Binder design against acyl-coenzyme A thioesterase THEM4 from Chloroflexota

Target sequence: MEKTTYQQPNSRYCFVCGVQNSFGLQLKFYDNGIDKVWTEYVIPEHFQGYPGVAHGGVIAAMLDEVCSRTAMIADSEHFMMTAKLDIKYRCPVPVGHPLNITGRLTKARDKILQAEGHIYLNEDTIAAQASVTLVDIPESTLDESKLEELGWEVISD

Starting binder sequence: GPYGPDYEEEVANNPELLELAKKSKAFQAMVAGGDDSDEAMDLLGKLPPFEIVFIIQSKSVYDRLNQ

Predicted structure:
Amino acid sequence: MEKTTYQQPNSRYCFVCGVQNSFGLQLKFYDNGIDKVWTEYVIPEHFQGYPGVAHGGVIAAMLDEVCSRTAMIADSEHFMMTAKLDIKYRCPVPVGHPLNITGRLTKARDKILQAEGHIYLNEDTIAAQASVTLVDIPESTLDESKLEELGWEVISD
Amino acid sequence: GPYGPDYEEEVANNPELLELAKKSKAFQAMVAGGDDSDEAMDLLGKLPPFEIVFIIQSKSVYDRLNQ
């Protein structure tokens, strides 16, 4: 029987997925091998904007990352840059509240992808959502030494 | 992702850049069928990465000007 949940690699120092970045989110991401990426998070107080509410920049970082990772379902080293990130902030995201963060690949072509992201407060409430256009990075952006510094590997629990 | 050039301010301030973008068949497909239509995506997918970004961001400027 084939496995239906796959863990994606993490970097060393990224604000969102960097496992050695003690000032970041340190998120781990999973995909279904087809078109969906997800993670879970509880936003701590030190990432608040107004008291008790997550900073909108943290929301944007999570949506950007989860959508970008839809490119990695087929190839975990398919690095892309974000050409356009459209976010709708629908309601406040409380700190201390468990979140489900999802990305879905909607269209793919050779050098460009479209993805949609959602942050759920619960099964019935979308607090924020994004439409993301992703474009391949130029080959000069991640040379061999920068790829080694990235530290791109799957992190066991 | 973490990187991408930001052409929007330059395009907004330089009408000749927007006119250049409008000549692209990918841009025209985005106007005709939507930014993520199958035709637009097919045409965008064949371009060099920074040209894709330029066209996409030029279309955003175009949309704001035509609201």
């Amino acid at each position: 029987m084939e496995k239906t949940t796959y863990q994606q690699p993490n970097s060393r120092y990224c604000f969102v997925c960097g496992v050695q970045n003690s000032f970041g989110l340190q998120l781990k991401f999973y995909d279904n091998g087809i078109d969906k990426v997800w993670t879970e998070y509880v936003i701590p107080e030190h990432f608040q904007g107004y008291p008790g509410v997550a900073h909108g920049g943290v929301i944007a970082a999570m949506l950007d990352e989860v959508c970008s990772r839809t490119a990695m379902i087929a190839d975990s080293e398919h690095f892309m840059m974000t050409a356009k990130l459209d976010i709708k902030y629908r309601c406040p995201v409380p700190v201390g509240h468990p979140l489900n963060i999802t990305g879905r690949l909607t269209k793919a072509r050779d050098k460009i992808l479209q993805a949609e992201g959602h942050i759920y407060l619960n099964e019935d409430t979308i607090a924020a959502q994004a439409s993301v256009t992703l474009v391949d990075i130029p080959e000069s952006t991640l040379d061999e030494s920068k790829l080694e510094e990235l530290g791109w590997e799957v992190i066991s629990d | 992702g973490p990187y991408g050039p930001d052409y929007e301010e330059e395009v907004a301030n330089n009408p000749e850049l927007l006119e250049l973008a409008k000549k692209s068949k990918a841009f025209q497909a985005m106007v005709a069928g939507g930014d993520d239509s199958d035709e637009a995506m097919d045409l965008l997918g064949k371009l060099p990465p920074f040209e894709i970004v330029f066209i996409i961001q030029s279309k955003s400027v175009y949309d704001r000007l035509n609201q």

All structures and effects described here come from prediction, and no binding was measured.

Trial 1. The starting binder is the parent sequence, and it receives D38→S + D42→Y + I52→T. In its helix 4, D38 forms salt bridges with target K107 and R109, and D42 with R109; in helix 5, I52 lies against target K111 and V135. The variant is expected to be a much weaker binder. It has no reliable placement on the target, plausibly because two complementary charges and some hydrophobic surface go at once.

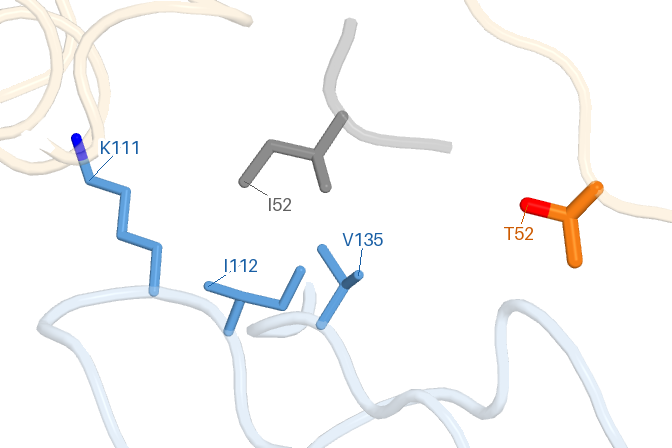
I52→T overlaid on the parent pose near K111, I112 and V135, with the old side chain gray, the new one orange and target residues blue. Dashes in these pictures mark polar contacts in a single prediction; the text goes by what most predictions agree on, which may be fewer bonds.

Trial 2. L44→F + L47→I + V53→K. Binder L44 rests on target I112, loop residue L47 grazes target K111, and V53 contacts target V135. The predicted effect is strongly negative, and the binding mode becomes uncertain. A lysine facing nonpolar V135 is a likely liability, though the other edits may contribute.

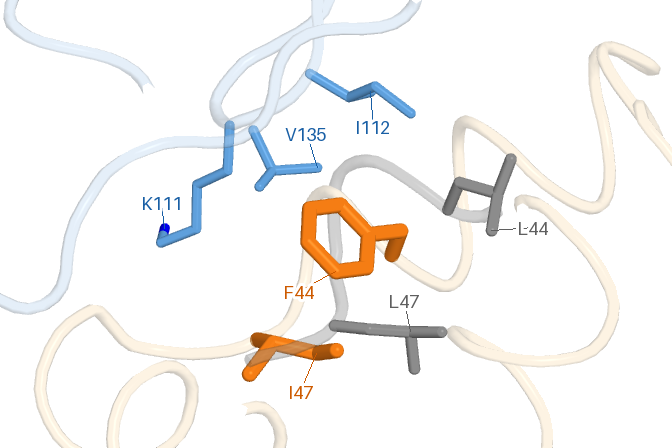
L44→F + L47→I near target K111, I112 and V135.

Trial 3. G4→D + D36→Y + D38→N + M41→K. G4 brushes target M81, while D36 hydrogen-bonds to the backbone of target K107 and touches Q114. Beside the D38 salt bridges, M41 covers target K107, R109, I112 and L113. This combination is computed to be very unfavorable, with no dependable pose. Removing two acids and adding a lysine opposite a positive patch probably turns attraction into repulsion.

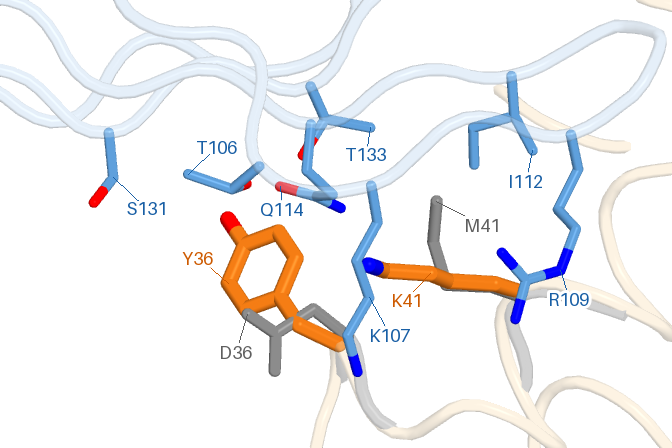
M41→K + D36→Y overlaid on the parent pose near target K107, R109, I112 and Q114.

Trial 4. Y3→H + D38→E + I52→F + S60→N. Y3 lightly touches target M81 and T82, D38 pairs with K107 and R109, I52 meets K111 and V135, and S60 hydrogen-bonds to K84. The result is a far poorer predicted binder, without a trustworthy placement. Glutamate preserves the charge at 38, so its extra length, crowding by F52 or either remaining edit could be responsible.

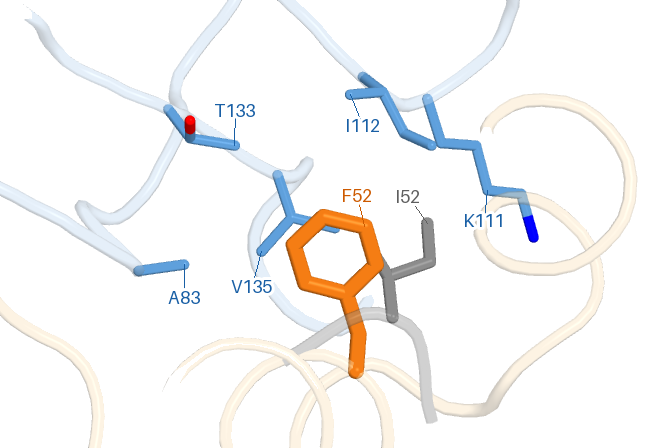
I52→F near target K111, I112 and V135.

Trial 5. L44→Y + K46→Y + P49→A. L44 sits on target I112, K46 skims K111, and P49 leans on D136. The predicted effect is neutral, and the parent sequence stays. Y44 keeps the I112 contact, showing that a ring can fit here, while Y46 makes no lasting contact and A49 only grazes the target. Binder P2 and P5 gain target M81, and D36 gains a salt bridge with K107, perhaps offsetting the contacts that binder M41 and F50 lose.

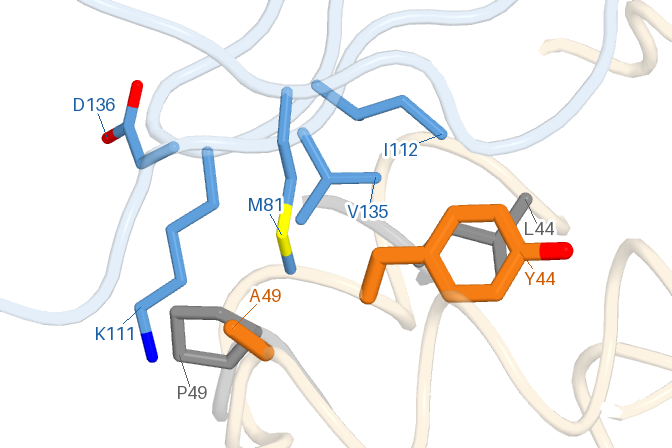
P49→A + L44→Y near target I112, V135 and D136.

Trial 6. G1→L + D35→A + D38→N + D42→E. G1 is in marginal contact with target D64; D35 forms a salt bridge with K84, and D38 and D42 engage the K107/R109 patch. The edits are expected to hurt. No clear pose emerges, possibly because A35 and N38 both lack the charge that pairs with the target's basic residues.

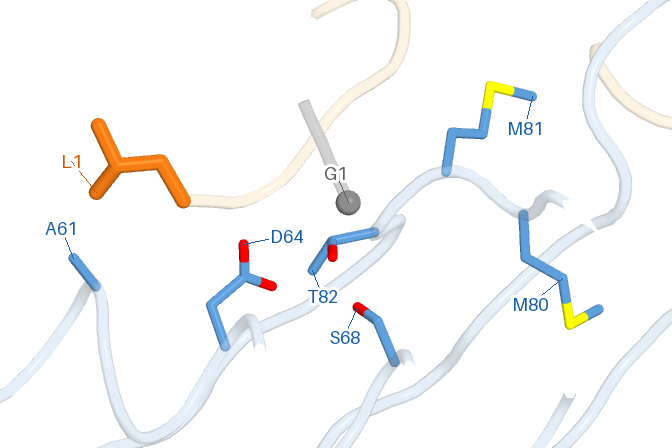
G1→L overlaid on the parent pose near target D64, M81 and T82.

Trial 7. G45→A + P49→E + I56→V. G45 lies loosely along target residues 109–112, P49 contacts D136, and I56 rests on the strand residues K84 and T133. This variant is expected to be a stronger binder and becomes the parent sequence. A45 packs against target R109, V56 retains both partners, and E49 spans K111, V135 and D136, despite sharing the charge of D136. Binder P2 also gains target M81, V53 gains A83, and L47 forms a backbone hydrogen bond with K111. A closer overall fit seems likely, perhaps aided by alanine's preference for helices.

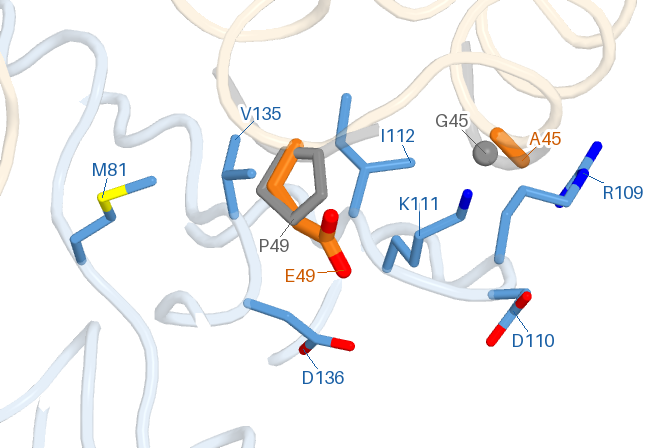
P49→E + G45→A near target R109, K111, V135 and D136.

Trial 8. M41→N + L44→V + L47→E. M41 and L44 both cover target I112, with M41 extending across K107, R109, L113 and Q114; L47 makes the backbone bond to K111. The set is computed to be highly unfavorable, and the pose is unresolved. Shorter side chains at 41 and 44 probably leave I112 poorly covered.

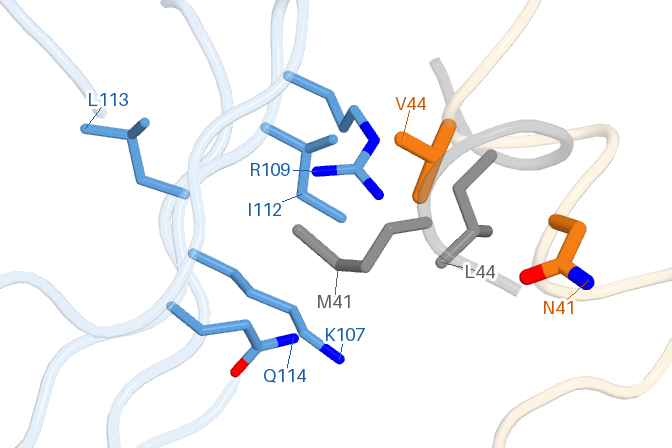
M41→N + L44→V overlaid on the parent pose near target K107, R109 and I112.

Trial 9. P5→L + D38→H + F50→M. P5 brushes target M81, D38 bridges K107 and R109, and F50 touches P138. A much weaker binder is expected, with no credible placement. The chief suspect is H38, which is mostly neutral and cannot replace a carboxylate between two positive side chains.

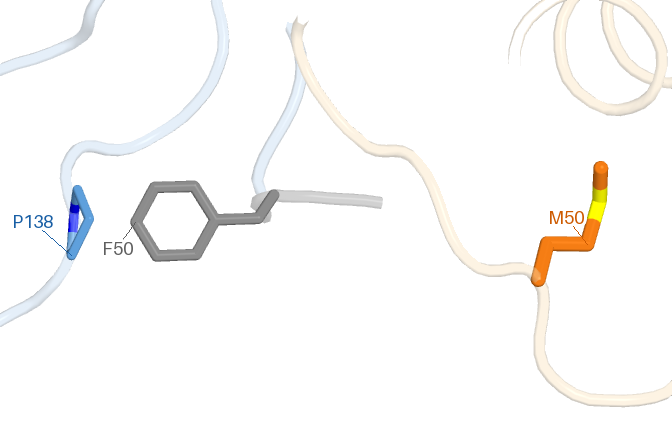
F50→M overlaid on the parent pose near target P138.

Trial 10. P5→V + L44→Q. P5 has only a glancing contact with target M81, whereas L44 packs against I112. The predicted effect is sharply negative, and the binder finds no convincing pose. A polar amide suits isoleucine poorly, although losing the rigid proline may matter too.

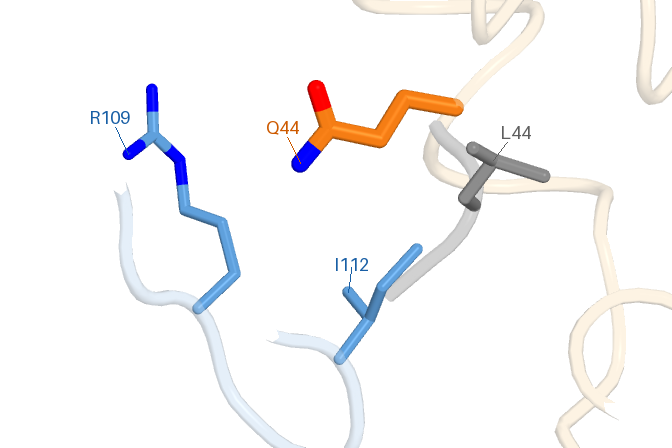
L44→Q overlaid on the parent pose near target R109 and I112.

Trial 11. Y3→K + L20→R. Y3 grazes target M81 and T82, and L20, in helix 2, has no lasting contact with the target. The pair gives a better predicted binder and is carried forward as the parent sequence. K3 touches the same residues just as lightly and R20 stays off the interface, so the contacts do not explain the gain.

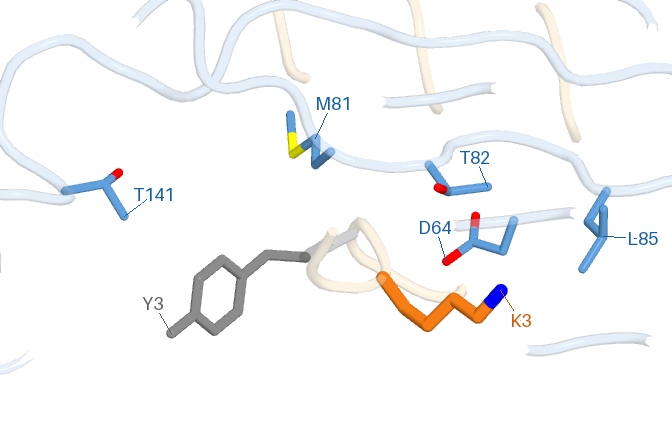
Y3→K near target D64, M81 and T82.

Trial 12. K3→R + D38→N + E49→M. K3 skims target M81 and T82, D38 holds its salt bridges, and E49 lies across K111, V135 and D136. These edits are expected to hurt badly. R3 behaves like K3, but N38 keeps only a hydrogen bond to target R109, and M49 merely brushes D136 and P138. Binder P5 and F50 lose target M81, while A45 gains a backbone bond to K111. Losing both acids near basic target residues is the likely cost.

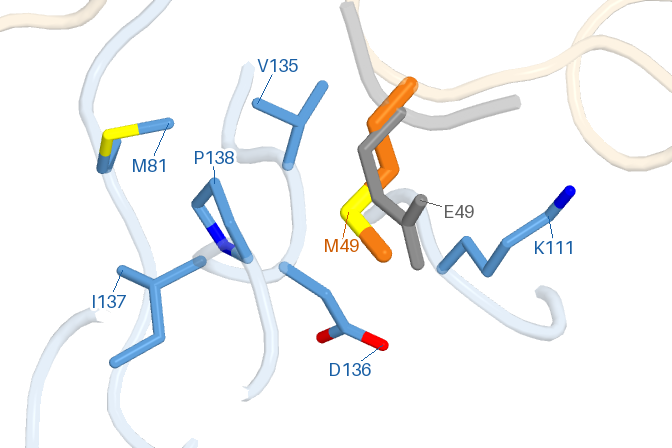
E49→M near target K111, V135, D136 and P138.

Trial 13. P2→L + K3→R + E49→L. P2 rests on target M81 and pairs backbone to backbone with T82; K3 grazes both, and E49 contacts K111, V135 and D136. The variant is a poorer predicted binder. L2 keeps its partners and adds target I137, R3 changes little, and A45 again bonds to K111. L49 exchanges target K111 for P138, while binder F50 loses M81 and P138. Relieving the like-charge pairing with D136 apparently does not repay the other changes.

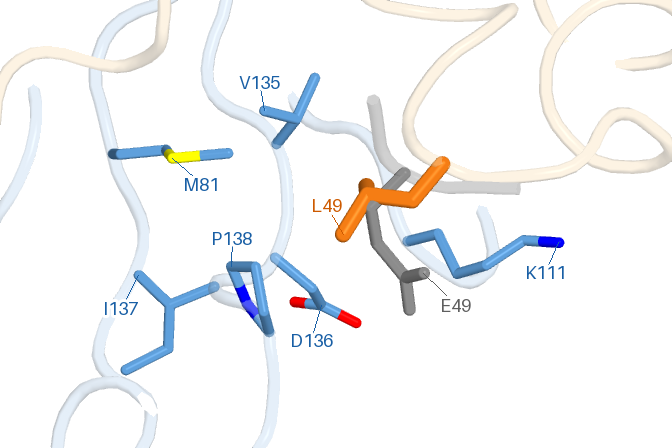
E49→L near target K111, V135, D136 and P138.

Trial 14. L47→I + E49→D + F50→Y. L47 makes its backbone bond to target K111, E49 reaches from K111 to D136, and F50 touches M81 and P138. The predicted effect is negative. I47 preserves the bond, and D49 forms a salt bridge with target K111 and keeps V135, but no longer packs against D136. Y50 leaves the interface. The shorter reach at 49 may outweigh the new charge pair, though no edit is isolated.

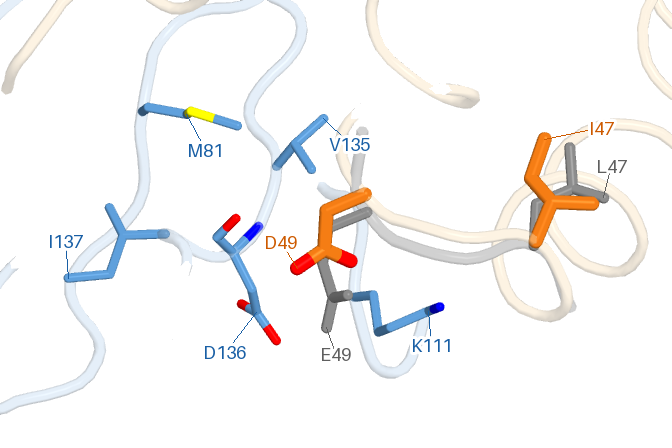
E49→D + L47→I near target K111, V135 and D136.

Trial 15. K3→F + G4→Y + A45→D + V53→Y. K3 brushes target M81 and T82, G4 pairs with the T82 backbone, A45 sits lightly along residues 109–112, and V53 covers A83 and V135. A weaker binder is expected. F3 only grazes target M81, but Y4, D45 and Y53 all add packing, with D45 hydrogen-bonding to the backbone of target D110 and K111, and Y53 to that of V135 and D136. However, binder positions 2 and 4 both lose their backbone bonds to target T82, suggesting that the bulky rings displace the N-terminal loop.

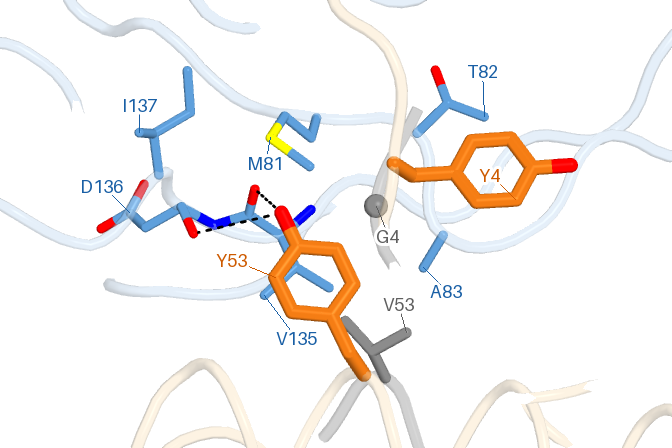
V53→Y + G4→Y near target M81, T82, A83 and V135.

Trial 16. K46→L + E49→H + Q57→M. K46 skims target K111, E49 spans K111, V135 and D136, and Q57 hydrogen-bonds to the backbone of A83. The combination is computed to be strongly unfavorable, with no well-defined pose. Methionine cannot reproduce the glutamine amide's bond, and H49 removes the acid near K111; either could contribute.

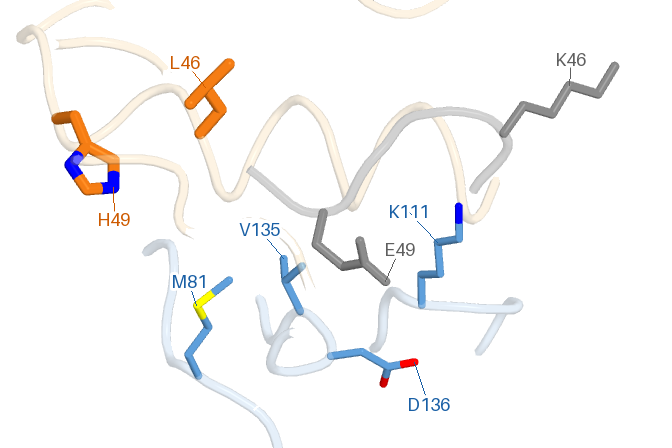
E49→H + K46→L overlaid on the parent pose near target K111, V135 and D136.

Trial 17. G4→A + D6→N + F50→E + L65→R. G4 pairs with the backbone of target T82 and F50 touches M81 and P138, while D6 and L65 have no persistent target contact. The edits are expected to help, and the variant becomes the parent sequence. A4 keeps the backbone bond and adds packing against target M81 and A83. N6, E50 and R65 lie off the interface, and binder E49 picks up target P138. A methyl at 4 plausibly fills space without disturbing the pairing, and the F50 ring appears dispensable here.

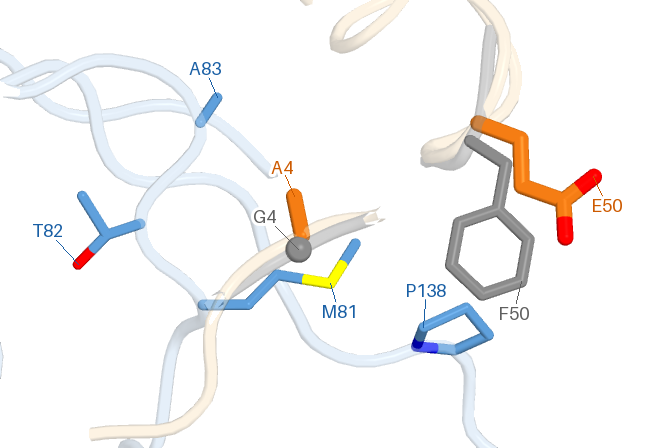
G4→A + F50→E near target M81, T82, A83 and P138.

Trial 18. D35→S + D36→A + L44→I. D35 forms a salt bridge with target K84, D36 contacts Q114 and the K107 backbone, and L44 rests on I112. This is a much poorer predicted binder. A36 and I44 retain their contacts, but S35 only brushes target Q114. Binder V56 loses target K84, while S60 gains a hydrogen bond to it. The lost salt bridge and reduced negative charge are the likeliest causes.

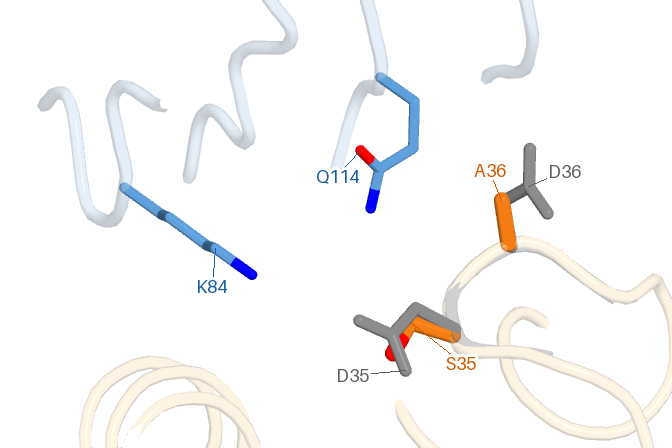
D36→A + D35→S near target K84 and Q114.

The best design comes from trial 17 and carries Y3→K + G4→A + D6→N + L20→R + G45→A + P49→E + F50→E + I56→V + L65→R. It is expected to be a much stronger binder than the start, and its interface is predicted with confidence.

Final binder sequence: GPKAPNYEEEVANNPELLERAKKSKAFQAMVAGGDDSDEAMDLLAKLPEEEIVFIVQSKSVYDRRNQ

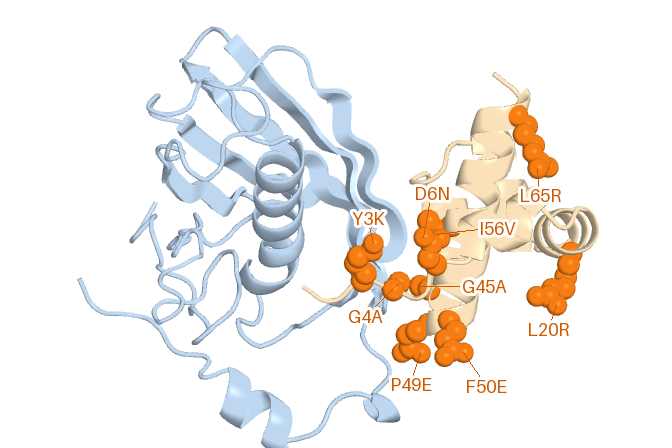
The final complex, with the target pale blue, the binder pale orange and side chains that differ from the start as orange spheres.

The predictions favor acids facing the target's basic residues: binder D35 at K84, D38 at K107 and R109, and D42 at R109, with D36 bonding to the K107 backbone. Every variant altering D35 or D38 fares worse, although each carries other edits. Nonpolar side chains sit between these charges, with binder M41 and L44 on target I112, I52 and V53 on V135, and V56 on K84 and T133. Tyrosine is tolerated at binder 44, whereas variants with polar or charged replacements at 41, 52 or 53, or glutamine at 44, fare poorly.

At the edges, the predictions favor binder P2 and a small A4 paired with the target T82 backbone, P5 on target M81, and Q57 bonded to the A83 backbone. A45 and the long acidic E49 suit the region around target R109 and K111, while binder 50 need not touch the target. The changes to avoid are removing the acids, placing positive charge opposite K107 and R109, and adding bulk at the expense of backbone hydrogen bonds.